An arginine at the start of a helix, just past a glycine-rich loop, marks one end of this site on a Fido domain-containing protein from Fusobacterium. From there the surface runs along a largely nonpolar helix face to a loop and a second helix. The binder is a 73-residue, three-helix minibinder. All structures and binding changes described here are computed, and none is measured.

Target sequence: MDYQLKNSNSDGEKLKIILEYHIKFERIHPFSDGNGRTGRLIMLALMLENNLTPFVITVENKAKYMDILRNQDIESFVGLVEPLMEEEKKRIIAFKKLSNLQI

Starting binder: SEESEEIIDEALRGIIDELEARGDDDDESVIKLLRPIGKILLRRVDNGIVSPEEAVVNIRLIGQWVLEDDDDD

In silico complex, binder last:
Amino acid sequence: MDYQLKNSNSDGEKLKIILEYHIKFERIHPFSDGNGRTGRLIMLALMLENNLTPFVITVENKAKYMDILRNQDIESFVGLVEPLMEEEKKRIIAFKKLSNLQI
Amino acid sequence: SEESEEIIDEALRGIIDELEARGDDDDESVIKLLRPIGKILLRRVDNGIVSPEEAVVNIRLIGQWVLEDDDDD
């Protein structure tokens, strides 16, 4: 996987590779440490290493996320994640503006 | 740099300390992952890819994931 990312392509292609890995990880390791936080942190680390803005699964999207994992639905996963990444980008920009306004 | 490392380490320590205080065995693997993630963030800051402020925002997002747990409810 890391090899694919190093030779990879657009941010969209990198994201899809990372999300596919996450789906497979959660399916192969259902009892890895008893929770899904490990897989989500690995996904976050991969996103950071590849210059992708990380995201969080909000409460209202949790059922959809679980369906995506159950159905291995990579296209829906991309569709869920991309808007969440954009919201996080907006939050970062807003945070930087507040930091610059404080004297 | 040392300044950037201290900022990142302090933010992560708060999360790690809270997880350790809970005493939940399931948190051990999460705690182990936070350290390499901190190194990734420091490298990105030192290489000018992100600002220290952005790295702190990333860390706060991480805290939401790990402290707000919901094991799969």

That arginine is target R37, which forms a salt bridge with binder D27. The binder's second helix lays V30, L33, I37 and L41 along the target helix, while its third supplies E54, V57, L61 and W65. Mutations are always in the binder, and target residues are labelled as such. Each mutant is compared with the parent, the best design so far.

R22K+L34Y+V57A+D73E is strongly disfavored by the calculation. No reliable pose emerges, so the new contacts are unknown. In the parent, V57 rests against target I92 and F95, which alanine may be too short to cover, but any of the four mutations could be responsible.

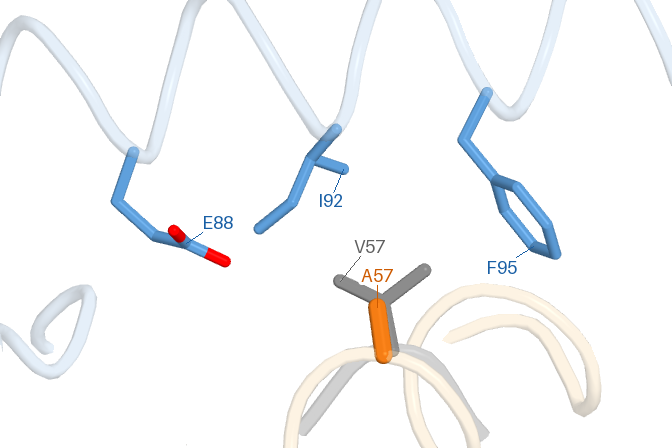
V57A beside target E88, I92 and F95, with the old side chain gray, the new one orange and target residues blue. Dashes in these pictures mark polar contacts in a single prediction; the description keeps to bonds found in a majority of the models.

With I37L+L41F+E54D+D73P, predicted affinity decreases. Position 37 trades target L41 for A45, while F41 stays on target L48. D54 retains the salt bridge to target K96 but, being a carbon shorter, no longer lies against that lysine. W65 also loses its hydrogen bond to the target F55 backbone.

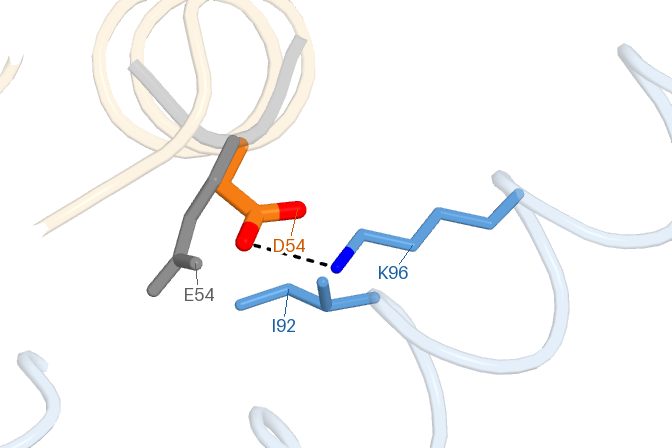
E54D with target I92 and K96.

V30W+L61F+D73Q makes the modelled interaction much weaker. W30 adds target T38 to the valine's contacts, but F61 keeps only target V56, giving up P54, F55 and E88. The binder shifts and D27 parts from target R37, suggesting that one or both rings are too bulky for the original fit.

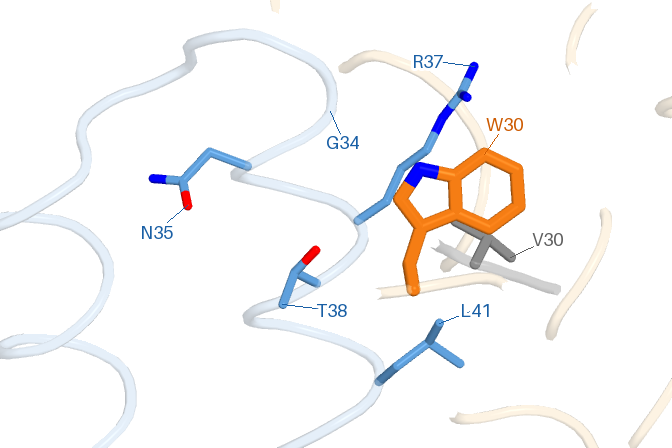
V30W with target R37, T38 and L41.

I37T+N58D+L61M is predicted to be damaging. M61 preserves the leucine's contacts, and D58 remains marginal. The smaller, more polar T37 only grazes target L41, and V30 loses that residue too, so poorer coverage of the nonpolar helix face is a plausible cause.

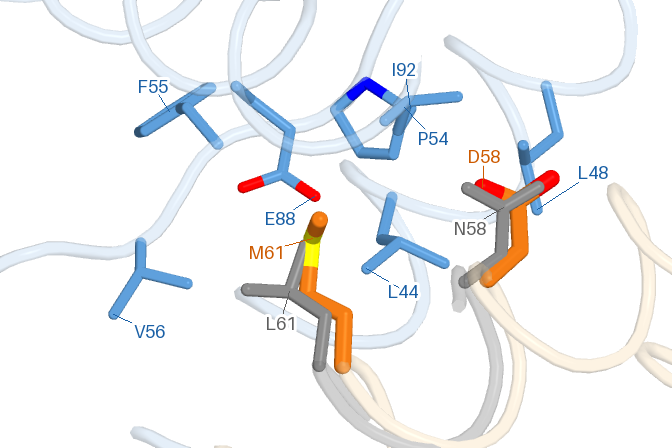
L61M and N58D near target L48, P54, V56 and E88.

For E2R+V57L+V66A, predicted affinity increases, and this mutant becomes the parent. L57 meets target I92 and F95 as valine did, perhaps filling the space better, and leucine generally suits a helix better. A66 drops a contact with target L41 but keeps the backbone hydrogen bond to target R37. R2 makes no lasting contact. The individual contributions cannot be separated.

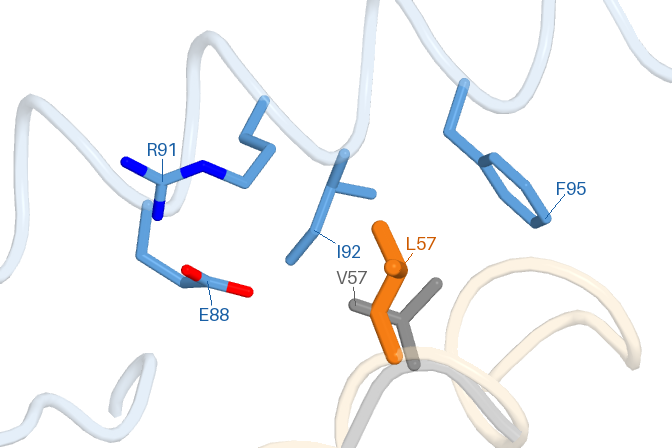
V57L with target I92 and F95.

The modelled interaction gets weaker with D26E+I40Q+R44S+D70S. E26 slips off target D33, and Q40 leaves target A45. S44 is too short to reproduce the arginine's hydrogen bonds to target N51 and the L48 backbone. Position 70 is peripheral before and after.

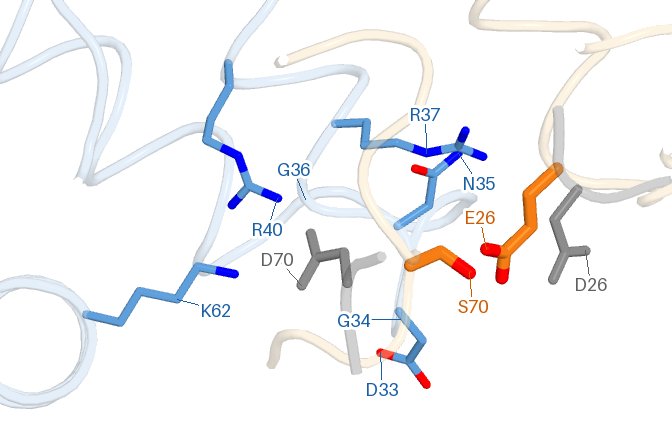
D26E and D70S near target D33, G34, N35 and R37.

D25P+P36L+L61R is favored by the calculation and is carried forward. R61 gives up target P54 and F55 but still lies against V56 and forms a salt bridge with E88, despite the like charge of target R91 nearby. Arginine offers both a nonpolar stem and a charged tip, which may suit this mixed surface. Positions 25 and 36 make no steady contact, though removing a mid-helix proline could help the binder hold its shape.

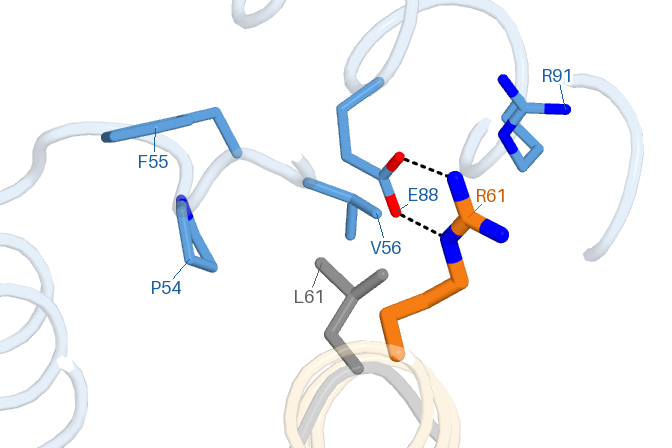
L61R with target V56, E88 and R91.

Predicted affinity falls sharply with L19I+L41R+L67F+D73N. R41 still reaches target L48, but puts a charge against a nonpolar side chain. F67 loses the leucine's contact with target L41, and R44 no longer rests on target L48. Positions 19 and 73 lose only faint contacts.

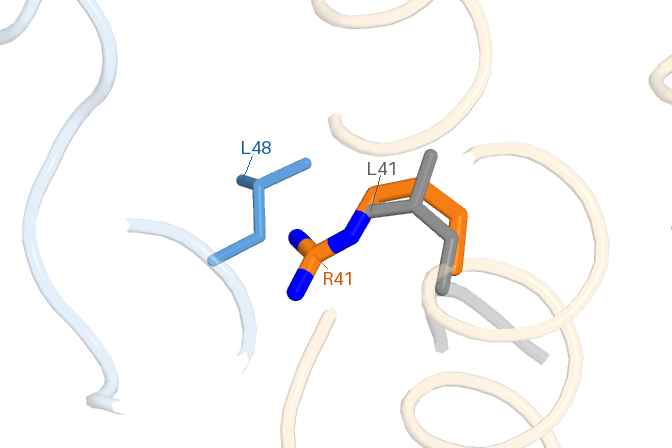
L41R with target L48.

G14A+L57I+N58K+A66V is predicted to be tolerated, with no clear gain, so the parent stays. I57 holds target F95 but loses I92, which K58 picks up along with target P54. V66 stays against target L41, and A14 is away from the interface. Gains and losses may cancel.

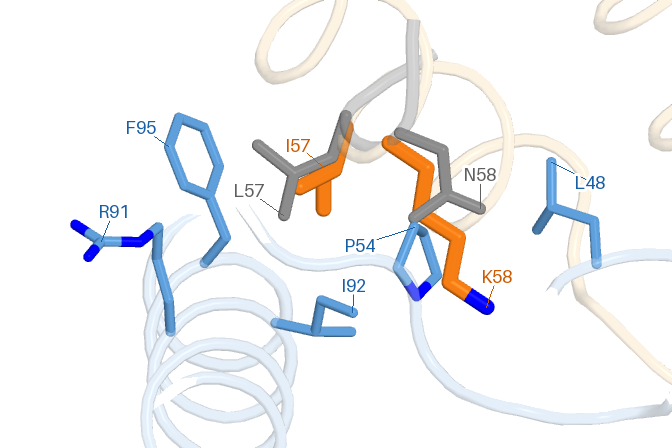
L57I and N58K with target P54, I92 and F95.

R22Q+E54W+D72T is predicted to be severely damaging. Tryptophan cannot replace the salt bridge from E54 to target K96. The binder moves, and L57 loses target I92. In the new pose W54 touches target P54 and I92 and T72 hydrogen-bonds to target R40, apparently too little compensation.

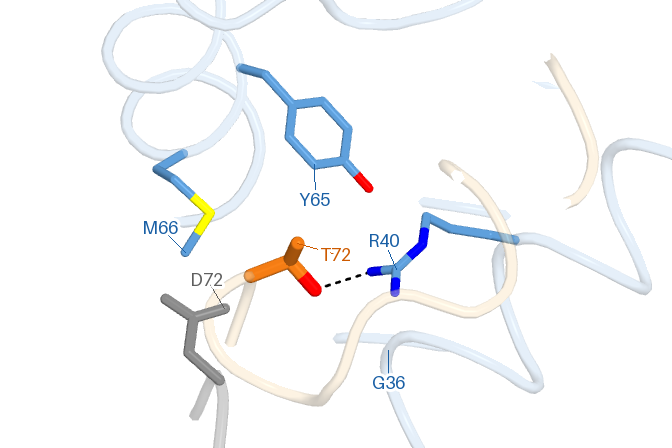
D72T with target R40 and Y65, the old binder overlaid on the new pose.

The calculation strongly disfavors V30L+E54F+L67A and finds no dependable pose. The mutations remove the acid facing target K96 and alter two side chains that touch target L41, enlarging one and shrinking the other. Which matters most is unresolved.

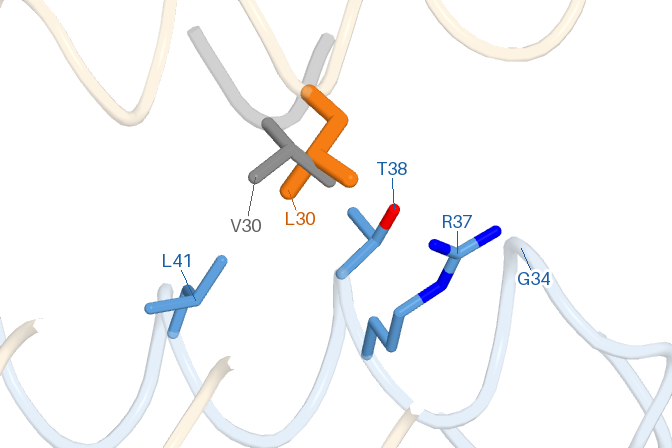
V30L near target R37, T38 and L41.

With R22Y+I40H+E68L, the modelled interaction gets far weaker. I40 spans target A45, L48 and E49, whereas H40 reaches only E49, and R44 loses its nonpolar contact with target L48. Uncovering this patch is a likely cost. Y22 makes no steady contact, and L68 keeps the backbone hydrogen bond to target R40.

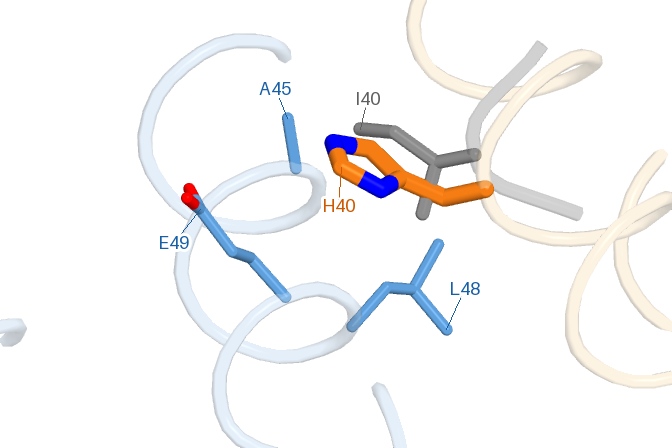
I40H with target A45, L48 and E49.

R22H+R44E+E68K leaves predicted affinity about the same and is not kept. E44 loses the arginine's hydrogen bonds, while H22 removes a positive charge near target R37, a possible offset. K68 retains the backbone bond to target R40, which needs no particular side chain. The hydrogen bonds of R44 thus appear dispensable in this combination.

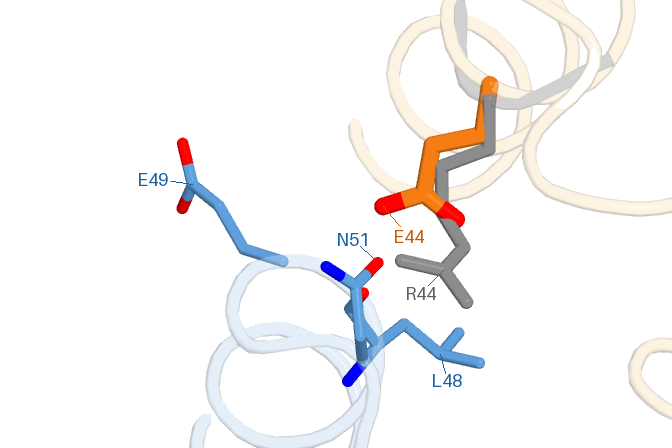
R44E with target L48, E49 and N51.

For L34F+I37R+D69E, predicted affinity drops steeply, and the binder cannot be placed with confidence. In the parent, L34 and I37 both touch target L41, and I37 also covers target A45. A ring and a long charged chain may fit this nonpolar spot poorly. The effect of E69 cannot be read without a pose.

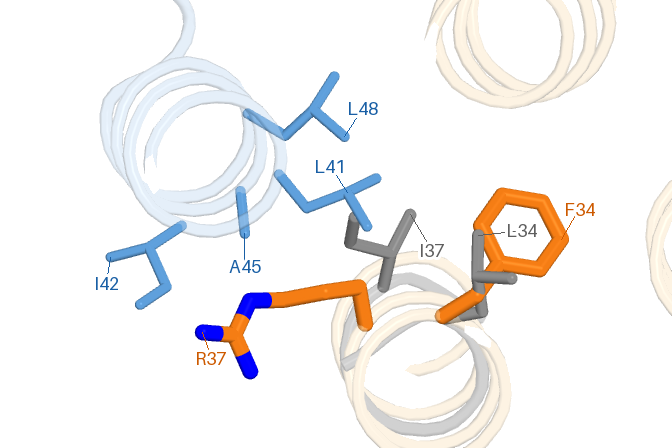
I37R and L34F near target L41, I42 and A45.

I37L+R44Q+E68D is disfavored by the calculation. L37 touches the same target residues as isoleucine, and D68 keeps its backbone bond. Q44 holds target L48 but loses the hydrogen bond to N51. Since E44 lost more in a tolerated mutant, the contacts do not readily explain this result.

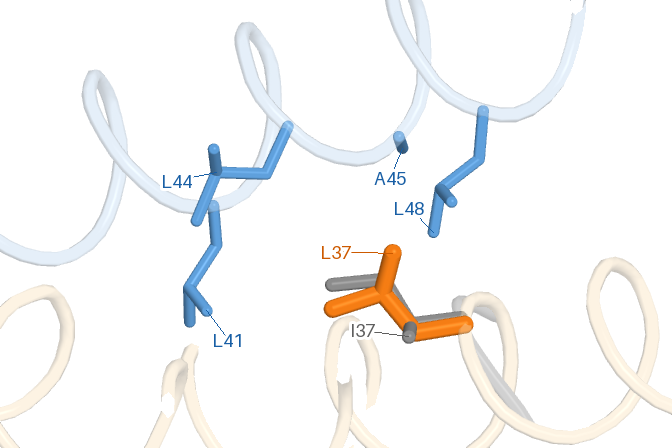
I37L with target L41 and A45.

R22Y+R44H+S51K+W65D weakens the modelled interaction. W65 lies across a broad target surface that includes R40, M43, L44, F55 and V56. D65 gains a salt bridge to target R40 but otherwise touches only V56, probably a poor exchange. H44 keeps just the bond to the target L48 backbone, and Y22 and K51 make no lasting contact.

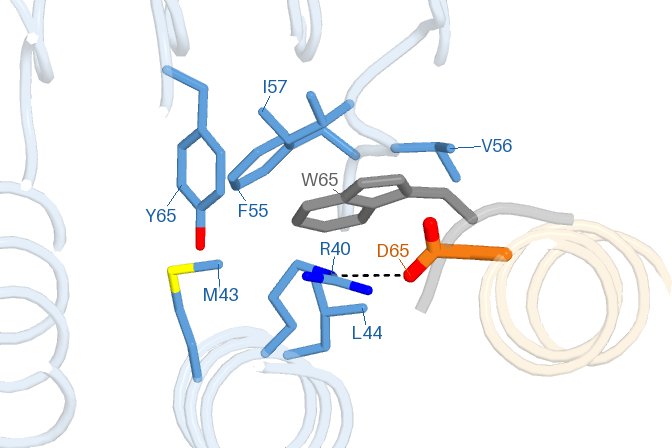
W65D with target R40, L44, F55 and V56.

E28R+E53L+N58H+D69E is predicted to be advantageous and becomes the parent. Where D69 only brushed the target, the longer E69 lies against target R37 and forms salt bridges with R40 and K62. L53 settles against target K96 and H58 against target P54, both replacing faint contacts, while R28 has no steady partner. Any of these new contacts could contribute.

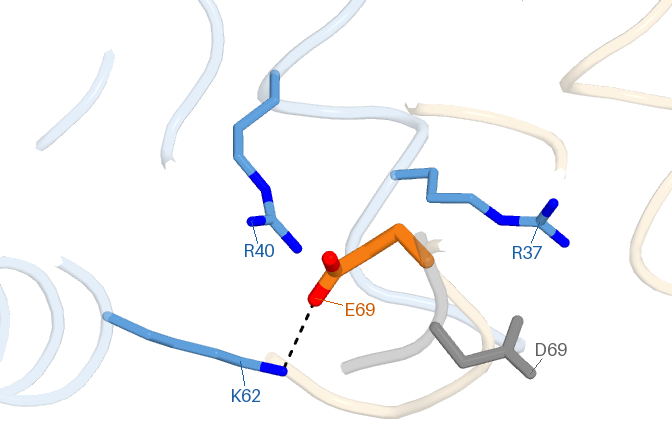
D69E with target R37, R40 and K62, the old binder overlaid on the new pose.

With S29Q+R44K+E69S, predicted affinity is essentially unchanged, and the parent is retained. K44 hydrogen-bonds to target N51 and the L48 backbone, and Q29 remains marginal. S69 loses both salt bridges, so either they add little or new contacts, such as L53 with target F95, compensate.

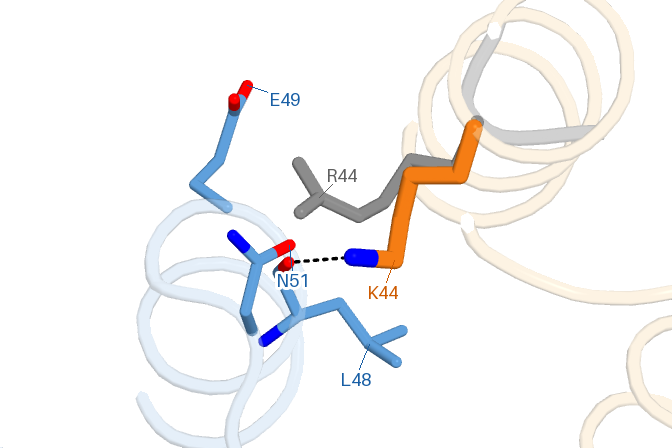
R44K with target L48, E49 and N51.

D26Y+I40F+R61A is heavily disfavored by the calculation. Y26 moves to target D33, losing the backbone hydrogen bond to N35. F40 only skims target A45 and leaves L48 and E49, while A61 cannot form the salt bridge to target E88. Three separate parts of the interface loosen together.

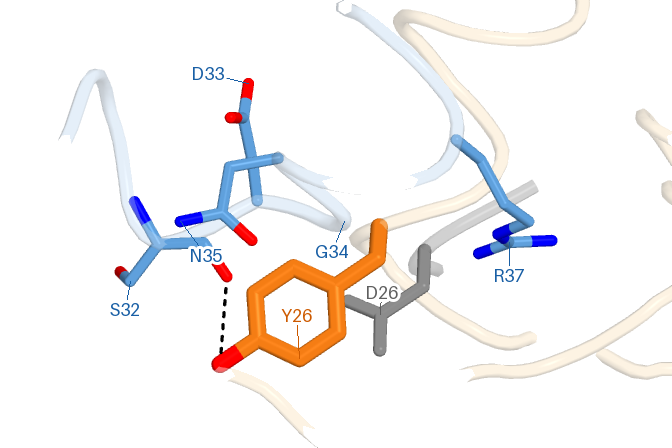
D26Y with target D33, G34 and N35.

The best design overall combines E2R+V57L+V66A, D25P+P36L+L61R and E28R+E53L+N58H+D69E. Its predicted affinity is far higher than that of the starting binder, and its interface is modelled with confidence.

Final binder: SRESEEIIDEALRGIIDELEARGDPDDRSVIKLLRLIGKILLRRVDNGIVSPLEAVLHIRRIGQWALEEDDDD

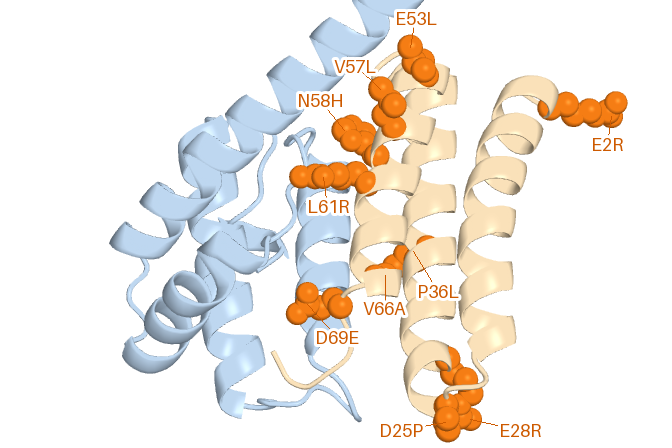
The final complex, with the target pale blue, the binder pale orange and side chains that differ from the start as orange spheres.

Because mutations came in groups, the preferences at single positions are inferences. The predictions favor medium-sized aliphatic side chains along the target helix from L41 to L48, supplied by binder V30, L33, L34, I37, I40 and L41. They also favor leucine, or perhaps isoleucine, at 57 by target I92 and F95, and the broad ring of W65 between target R40 and V56. Around this nonpolar core, the favored designs pair charges: D27 with target R37, E54 with target K96 and R61 with target E88. E69 complements target R40 and K62 but seems optional, and position 44 can accept lysine or even glutamate in some combinations.

The predictions argue against aromatic rings at binder positions 30, 34, 40 and 54, charged side chains at 37 and 41, and small replacements for R61 or W65. They favor a binder that covers the nonpolar helix face without crowding it and reaches the surrounding charges with side chains of the right length.